How does an antibody grip a surface crowded with carboxylates? This site on a RidA family protein from Pseudomonadota posed that problem: acidic side chains, which are costly to take out of water, lay among small nonpolar ones on helices and adjoining loops. Nothing was assayed, so all structures and binding effects here are model predictions.

Target: MTIERIRVKTRSSPVLRHNDTVYLTGQIGEGATVTEQTKSCLARIDALLAEVGTDKRHLLQATIWLADMGDYDAVNEVWDAWVPEGCAPVRSCGEVSVLDPNSRVEIIIIAAMPAA

Starting Fv: VH: DVQLQESGPSLVKPSQTLSLTCSVTGDSVSRKYWSWIRKFPGNRLEYMGYVDSRGTTYYNPSLKSRISITRDTSKNQYYLDLNSVTTEDTATYYCANLHLNYWGQGTLVTVSA VL: DIVLTQSPATLSVTPGNSVSLSCRASQSVENWLHWYQQKSHESPRLLIKFASRLESGIPSRFSGSGSGTDFTLSINSVETEDFGMYFCQQRWKLPYTFGGGTKLEIK

Predicted complex (target, then binder):
């Protein structure tokens, strides 16, 4: 199997599939609060996963970047509501100093394709 | 374990400011989100607002500019001020965490002349 | 504001019987619907989070179902300690709101 890149841009690919593994570029969301931003971010992730024929029941890895670790509980509330029971990926969450100025959260997903 | 405890006067006169303190143990006020909720006579609950980890606040529009939520991180406390109270502000006031799974015991505040 | 409507307002039940309490939202809250119990002179106690997830330490006779706008709290074989007020609460959209409550009483 080859590498399939969807909507390739100059610097990055929003979605990349290699064999049965799907890689998403980091996603941010919109909203006045980190809760709204996280909901928006996860909705965008849902849409990208659906576009390639998979979903959040097939998550492999998640990396969550926060502008401020004080938002950890608020982000986790949204995350925990979103992740299907028994389908949690490996996960790392940390503080980074370089996010888009209006973004308080960015989420990076690797997922699997459903079994054939 | 997180514990929250409200304190303040139980009686406030109309037009005065209702001021309450929530003392937090088992967690840090400076690193989390903290809420105020009230329960009116007749079992109606109202979410009043929160203060986030950066000290930024959200207030229920129903309270307009009457509400202020502040904190003192050195005392591990956060506060509710409700200005220009009327008898309709008589309620039991609760402090709670973001997820609303840890609540204080509640303090009844009566607004009466 | 998202209005949560609970029914019935009062529910009388003999211990040992099972009951269901209803909560309807004026617009979708997805699964961001939580259930609380409040007994006289106590603080609210979280029972069910996210429509159907049992909070730690809550007996398994409590269960929740529904999504979107229609939600149900079920108590299988009501016990005497279960009598009190039950509230639903949404945290999908600010301002967060509560239902008007259902009083569960003996008889």
């Amino acid at each position: 199997m080859t590498i399939e890149r969807i909507r390739v841009k100059t610097r990055s690919s929003p979605v990349l599939r290699h064999n049965d593994t799907v890689y998403l570029t980091g996603q941010i969301g919109e909203g006045a609060t980190v809760t709204e931003q996280t909901k928006s971010c996860l909705a965008r992730i849902d849409a990208l996963l659906a576009e390639v024929g998979t979903d959040k029941r097939h998550l492999l890895q998640a990396t969550i970047w926060l502008a401020d670790m004080g938002d950890y509980d608020a982000v986790n509330e949204v995350w925990d509501a979103w992740v299907p029971e028994g389908c949690a990926p490996v996960r790392s969450c940390g503080e980074v100093s370089v996010l888009d100025p209006n973004s308080r959260v960015e989420i990076i997903i690797i997922a699997a394709m459903p079994a054939a | 374990d997180v514990q929250l405890q409200e304190s303040g006067p139980s009686l406030v006169k109309p037009s005065q400011t209702l001021s309450l303190t929530c003392s937090v143990t088992g967690d840090s006020v400076s690193r989390k989100y903290w809420s105020w909720i009230r329960k009116f006579p007749g079992n109606r609950l109202e979410y009043m607002g929160y203060v986030d980890s950066r000290g930024t606040t959200y207030y229920n529009p129903s309270l307009k500019s009457r509400i202020s939520i502040t904190r003192d991180t050195s005392k591990n406390q956060y506060y509710l001020d409700l200005n220009s109270v009327t008898t309709e502000d008589t309620a039991t006031y609760y402090c709670a965490n973001l997820h609303l799974n840890y609540w204080g015991q509640g303090t009844l505040v009566t607004v009466s002349a | 504001d998202i209005v949560l409507t609970q029914s019935p307002a009062t529910l009388s039940v003999t211990p040992g019987n099972s009951v269901s309490l209803s909560c309807r939202a004026s617009q979708s809250v997805e699964n961001w619907l939580h259930w609380y119990q409040q007994k006289s002179h106590e603080s609210p106690r979280l029972l069910i989070k996210f429509a159907s997830r049992l909070e730690s330490g809550i007996p398994s006779r409590f269960s929740g179902s529904g999504s979107g706008t229609d939600f149900t709290l079920s108590i299988n074989s009501v016990e005497t300690e279960d009598f009190g007020m039950y509230f639903c609460q949404q945290r999908w959209k600010l301002p967060y709101t509560f239902g008007g409550g259902t009083k569960l009483e003996i008889k």

H: and L: mark the antibody's heavy and light chains, each numbered sequentially, and unprefixed residues belong to the target. At the start, the heavy loops faced Asp68 through Glu77 plus Arg104, while the light loops covered Lys39 and Glu77 through Ala81. Each step was compared with the reference, meaning the best design so far.

Step 1 combined H:K32R, H:H99Y, H:N101G and L:F50L, and was flagged as a predicted affinity gain. H:Arg32 kept the salt bridge to Asp73. In CDR-H3, H:Tyr99 gave up histidine's hydrogen bond to Glu77 but lay across Asp73, Ala74 and Glu77, while H:Leu98 lost contact. L:Leu50 shifted from Glu77 toward Asp80, and L:His34 picked up a hydrogen bond to Glu77. H:Gly101 made no lasting contact. Broader helix coverage by tyrosine may have helped, though no substitution was isolated. This became the reference.

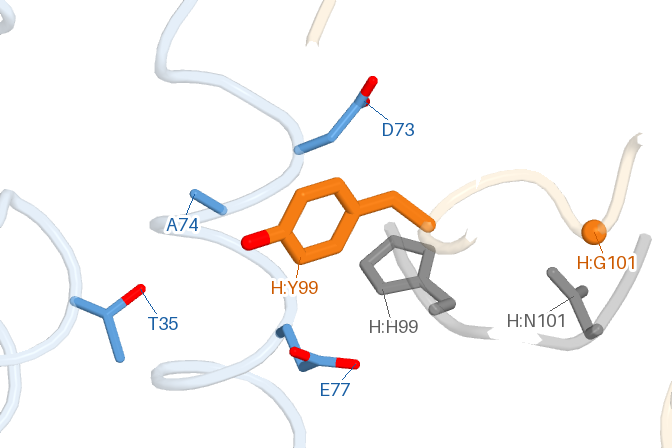
H:H99Y and H:N101G with Asp73, Ala74 and Glu77, showing old side chains in gray, new ones in orange and target residues in blue. Each close-up shows one of several predicted models, with close polar atoms joined by dashes; the text follows the consensus of the predictions, so the two can differ.

Step 2, with H:Y33L, H:D52Q, H:R54Y and L:L50I, greatly weakened predicted binding. Leucine could not reproduce H:Tyr33's hydrogen bond to Asp71 and only grazed Gly70. The CDR-H2 salt bridges, H:Asp52 to Arg104 and H:Arg54 to Asp68, gave way to neutral hydrogen bonds with Asp71 and Glu95. L:Ile50 traded Asp80 for Glu77. The new contacts, including a salt bridge from L:Glu30 to Lys39, apparently did not compensate.

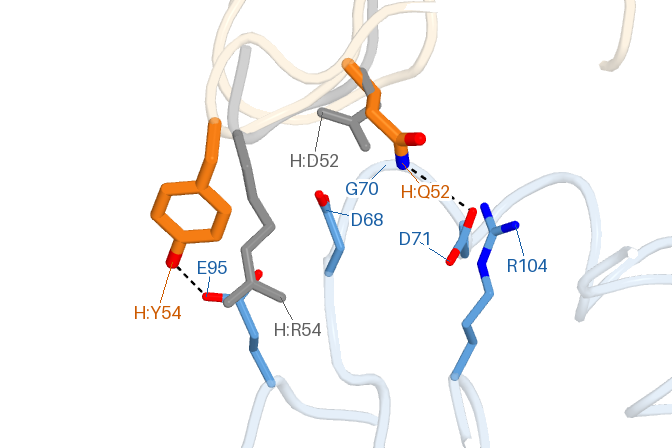
H:R54Y and H:D52Q with Asp68, Asp71, Glu95 and Arg104, the old binder overlaid on the new pose.

With H:Y99R, L:L50F, L:R53N and L:W92L in step 3, the complex was expected to be much less stable. No reliable pose emerged. Arginine might seem suited to an acidic helix, but it replaced a ring that also covered Ala74. L:Arg53's hydrogen bonds to the Asp80 and Val83 backbone and L:Trp92's packing on Lys39 were at stake too.

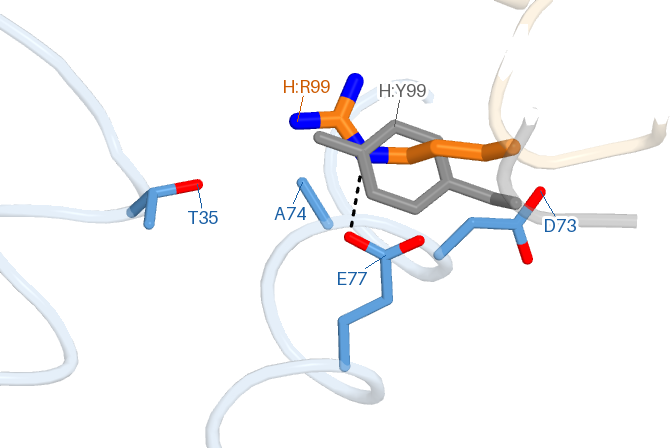
H:Y99R with Asp73, Ala74 and Glu77.

After step 4's H:R31K, H:S53R, H:Y99L and L:L50F, predicted binding was far worse than the reference's. The model could not place the binder confidently. H:Ser53 had hydrogen-bonded to Asp68 while sitting against Gly70, where arginine may have been too bulky, though losing the H:Tyr99 ring could also have mattered.

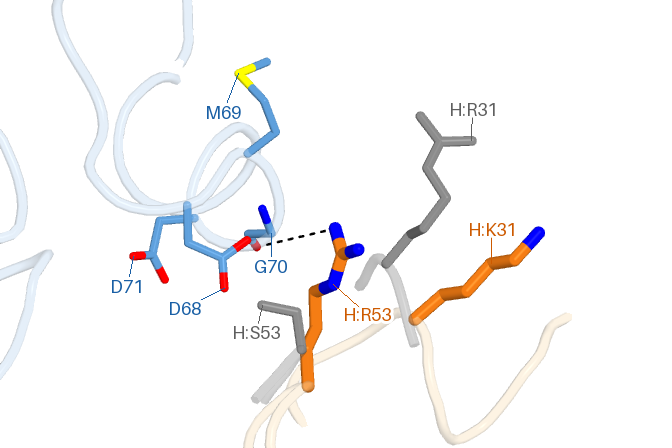
H:S53R and H:R31K with Asp68, Gly70 and Asp71.

Step 5, L:Y96L alone, registered as a predicted gain in affinity. Neither side chain at this CDR-L3 position steadily touched the target. L:Arg91 added packing to its salt bridge with Glu77, while L:His34 lost its hydrogen bond there. Perhaps the smaller residue let the loop settle differently, an indirect effect. The substitution was carried forward.

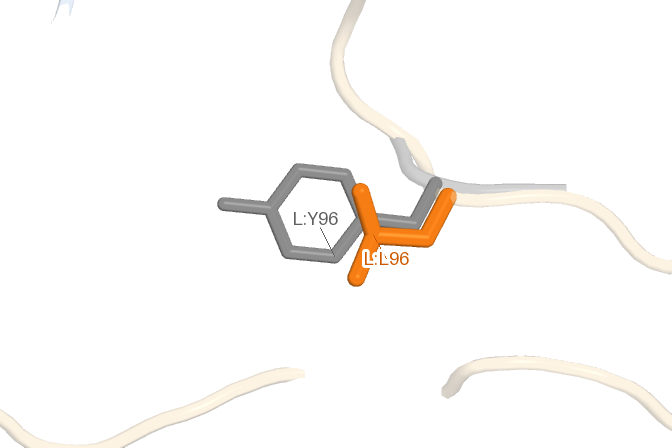
L:Y96L, with no target residue near enough to draw.

Step 6 brought H:S53G, H:R54K, H:Y99M and L:R91L, which sharply weakened modelled binding. The pose became uncertain. Leucine could not replace L:Arg91's charge pairing with Glu77, glycine lacked the hydroxyl that had met Asp68, and methionine offered the helix no flat ring. Any of these might have contributed.

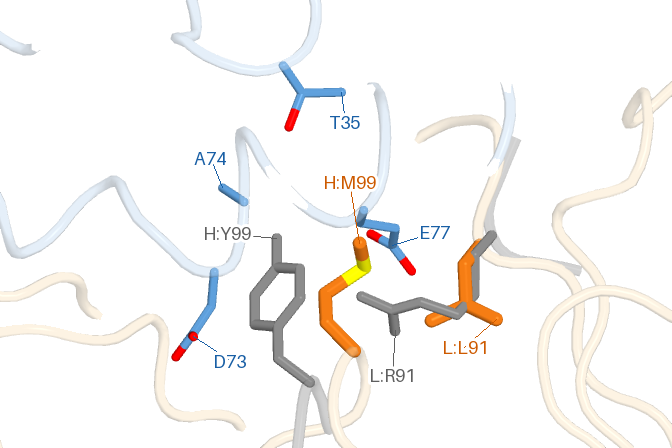
H:Y99M and L:R91L with Asp73, Ala74 and Glu77, the variant overlaid on the earlier pose.

Given L:W32Y in step 7, the complex was predicted to be about as stable as before. The smaller CDR-L1 ring still rested on Lys39, Val78 and Ala81 but no longer on Glu77. L:His34 regained its bond to Glu77 and L:Asn31 packed against Ala81, plausibly balancing the loss. The reference was unchanged.

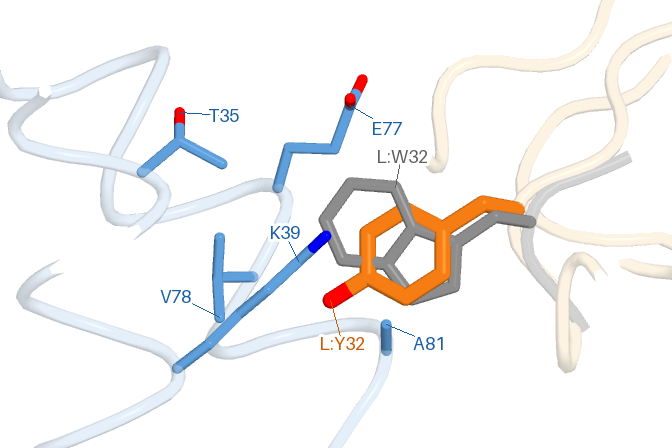
L:W32Y with Lys39, Glu77, Val78 and Ala81.

Following H:Y50M, H:D52S, L:L50I and L:R91Y in step 8, computed binding fell far below the reference's. There was no dependable pose to inspect. H:Tyr50 had merely brushed Thr33, so the likelier costs were removing the charged partners of Arg104 and Glu77, H:Asp52 and L:Arg91.

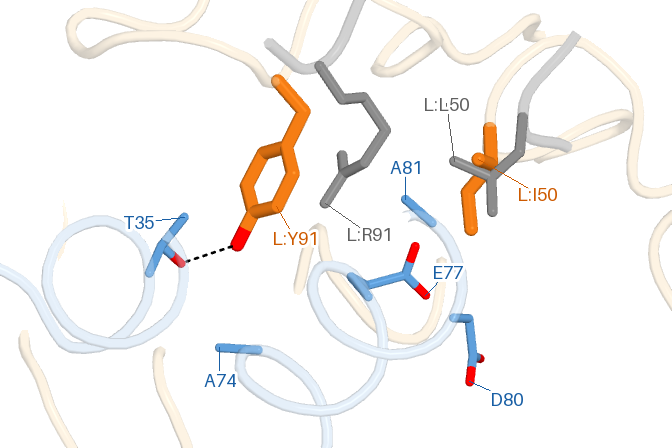
L:R91Y and L:L50I with Glu77, Asp80 and Ala81.

Step 9, H:Y33H, was flagged as a predicted affinity loss. In CDR-H1, tyrosine had hydrogen-bonded to Asp71 and packed on Ala74, whereas histidine only skimmed those residues and Gly70. This single substitution suggested that a polar ring was insufficient without tyrosine's reach.

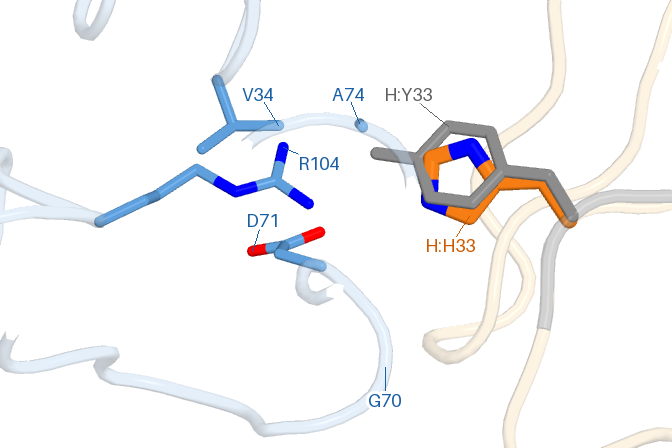
H:Y33H with Gly70, Asp71 and Ala74.

In step 10, H:Y33S, H:Y99R, L:W32F and L:K93N weakened predicted binding severely. The model found no convincing arrangement. Both heavy-chain tyrosines bordering Ala74 were gone, and serine's hydroxyl was presumably too close to the backbone to reach Asp71.

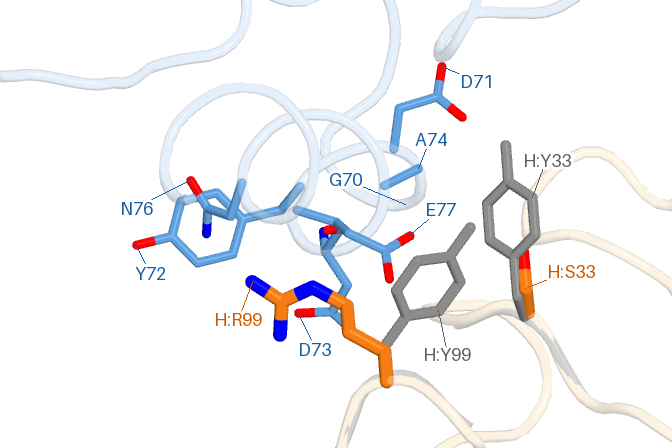
H:Y99R and H:Y33S with Asp71, Asp73, Ala74 and Glu77, the variant overlaid on the earlier pose.

Once H:S53Y, H:R54Y, L:L50Y and L:R53F were introduced in step 11, the expected complex was far less stable. Its geometry was unresolved. Large rings replaced the residues that had bonded to Asp68 and to backbone near Asp80, so crowding and lost polar contacts were both plausible causes.

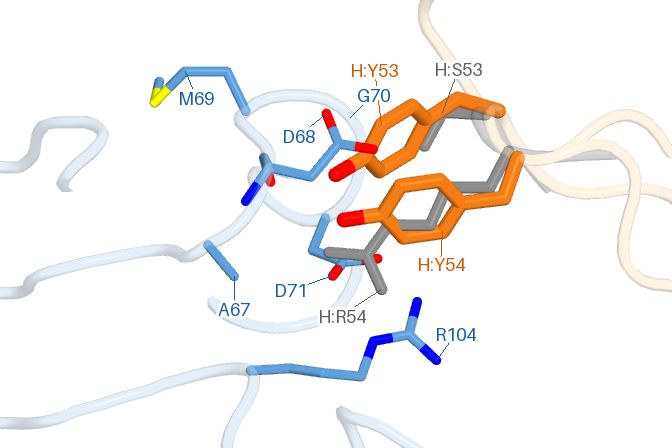
H:R54Y and H:S53Y with Asp68, Gly70 and Arg104, the variant overlaid on the earlier pose.

With step 12's H:R31K, H:Y50K, L:L50I and L:R53Q, predicted binding was much poorer than the reference's. No trustworthy pose remained. The heavy-chain positions had made only glancing contact, which pointed tentatively to CDR-L2, where glutamine lacked L:Arg53's length and charge. Lysine at H:50 could also have disturbed the antibody itself.

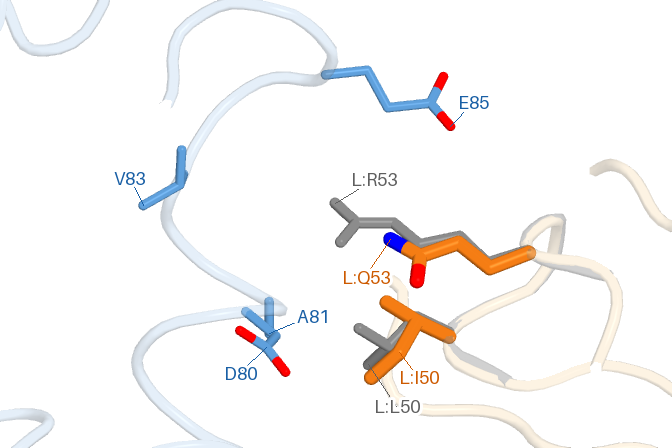
L:L50I and L:R53Q with Asp80, Ala81, Val83 and Glu85, the variant overlaid on the earlier pose.

Step 13 combined H:R32K, L:W32F, L:L50F and L:L94E, and came back as a large predicted affinity loss. H:Lys32 still paired with Asp73. L:Phe32 lost Glu77, L:Phe50 gained it, and L:Glu94 had no stable target contact. Two of these substitutions reversed parts of step 1, but such modest contact changes did not explain the drop.

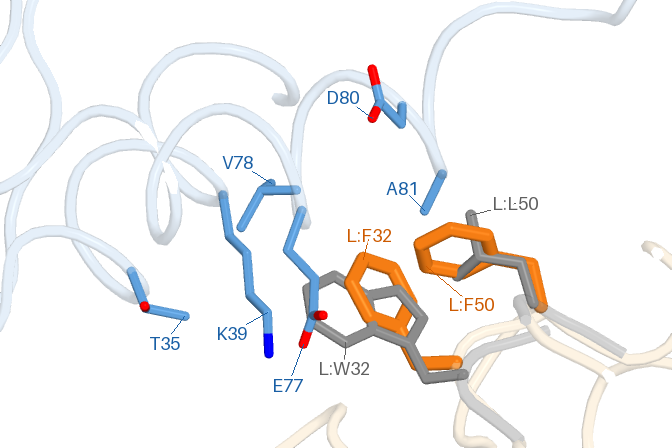
L:W32F and L:L50F with Lys39, Glu77, Asp80 and Ala81.

Step 14, L:K93S, left predicted binding essentially as it was. Neither residue engaged the target consistently, so this positive charge seemed dispensable despite the acidic site. The reference stayed.

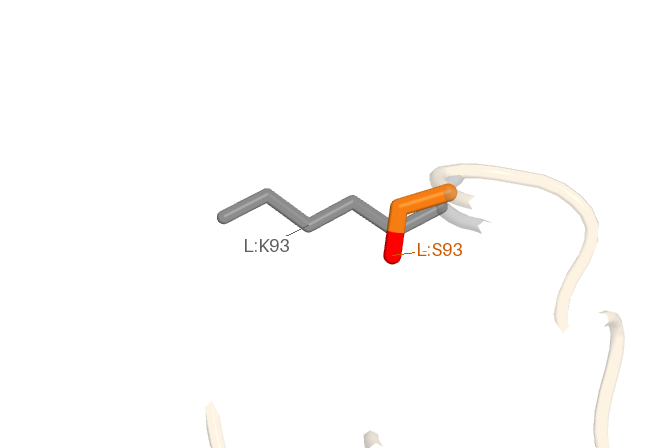
L:K93S, with no target residue within drawing range.

On acquiring L:W32Y, L:E55F, L:K93S and L:L94E in step 15, the binder was predicted to form a more stable complex. L:Tyr32 kept Lys39 and Ala81 but released Glu77 and Val78, while the L:Asn31 and L:His34 contacts of step 7 returned. The other substituted residues made no steady target contact. Since L:W32Y and L:K93S had each been neutral alone, the gain presumably involved L:E55F, L:L94E or the combination. All were carried forward.

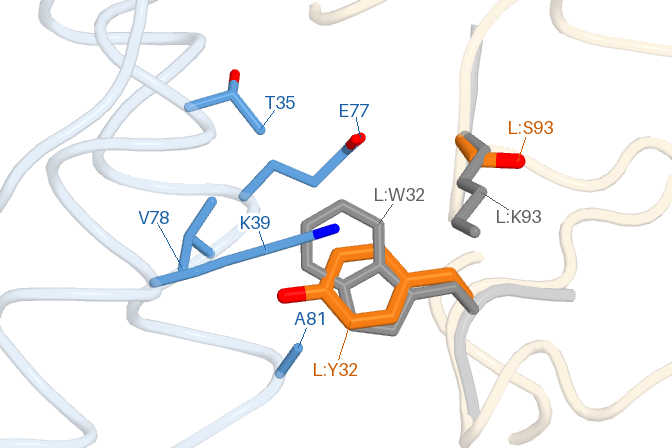
L:W32Y and L:K93S with Lys39, Glu77, Val78 and Ala81.

After H:R32Y, H:Y33T, H:R54H and H:L100K in step 16, modelled binding was far below the reference's. H:Lys100 took over the salt bridge to Asp73 as H:Tyr32 moved to Gly70. H:His54 hydrogen-bonded to Asp71 and Arg104, relieving a like-charge approach to the latter. However, Asp68 lost its salt bridge and its bond from H:Ser53, and H:Thr33 fell out of contact. Those losses probably outweighed the gains.

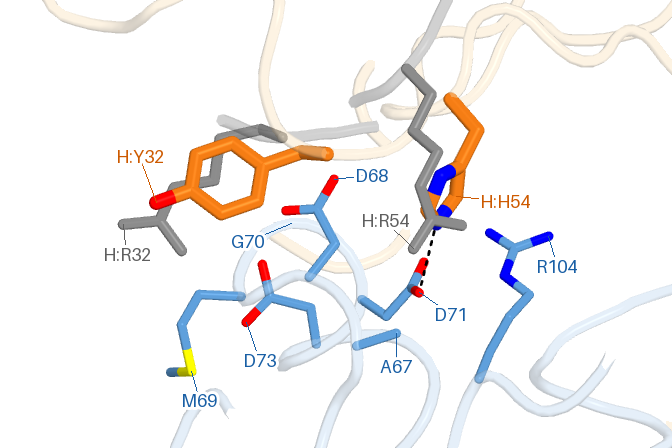
H:R54H and H:R32Y with Asp68, Gly70, Asp71, Asp73 and Arg104.

The best design overall came from step 15. It was predicted to bind far better than the start, with a confidently modelled interface, and carried H:K32R, H:H99Y, H:N101G, L:W32Y, L:F50L, L:E55F, L:K93S, L:L94E and L:Y96L.

Final Fv: VH: DVQLQESGPSLVKPSQTLSLTCSVTGDSVSRRYWSWIRKFPGNRLEYMGYVDSRGTTYYNPSLKSRISITRDTSKNQYYLDLNSVTTEDTATYYCANLYLGYWGQGTLVTVSA VL: DIVLTQSPATLSVTPGNSVSLSCRASQSVENYLHWYQQKSHESPRLLIKLASRLFSGIPSRFSGSGSGTDFTLSINSVETEDFGMYFCQQRWSEPLTFGGGTKLEIK

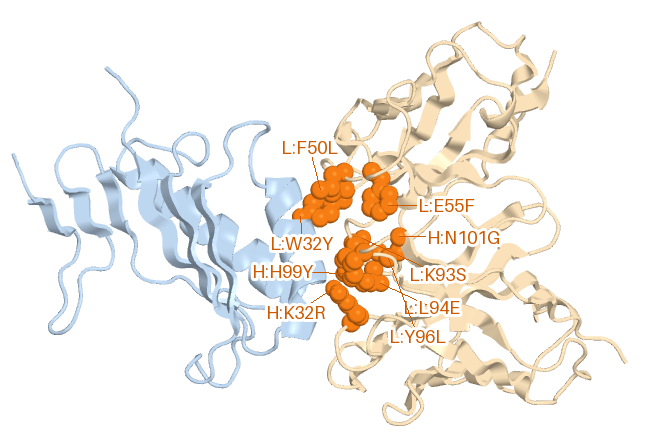
The whole final complex, with the target pale blue, the binder pale orange and side chains differing from the start as orange spheres.

For this target, the predictions favored well-placed charge partners: arginines at H:32 for Asp73, H:54 for Asp68, L:91 for Glu77 and L:53 for Glu85 and nearby backbone, plus aspartate at H:52 for Arg104. Between them, they favored tyrosine at H:33 to reach Asp71, tyrosine at H:99 to cover the helix, and a small hydroxyl-bearing residue at H:53. The light chain supplied leucine at L:50 over Asp80 and Ala81, tryptophan or tyrosine at L:32, and tryptophan at L:92 against Lys39. Residues outside direct contact also mattered, as leucine at L:96 showed.

The clearest thing to avoid was shortening H:Tyr33. Designs that removed the CDR-H2 charges or L:Arg91, enlarged H:Ser53, or replaced H:Tyr99 or L:Arg53 also fared badly in the model, though always with other substitutions present, so those cautions are less certain.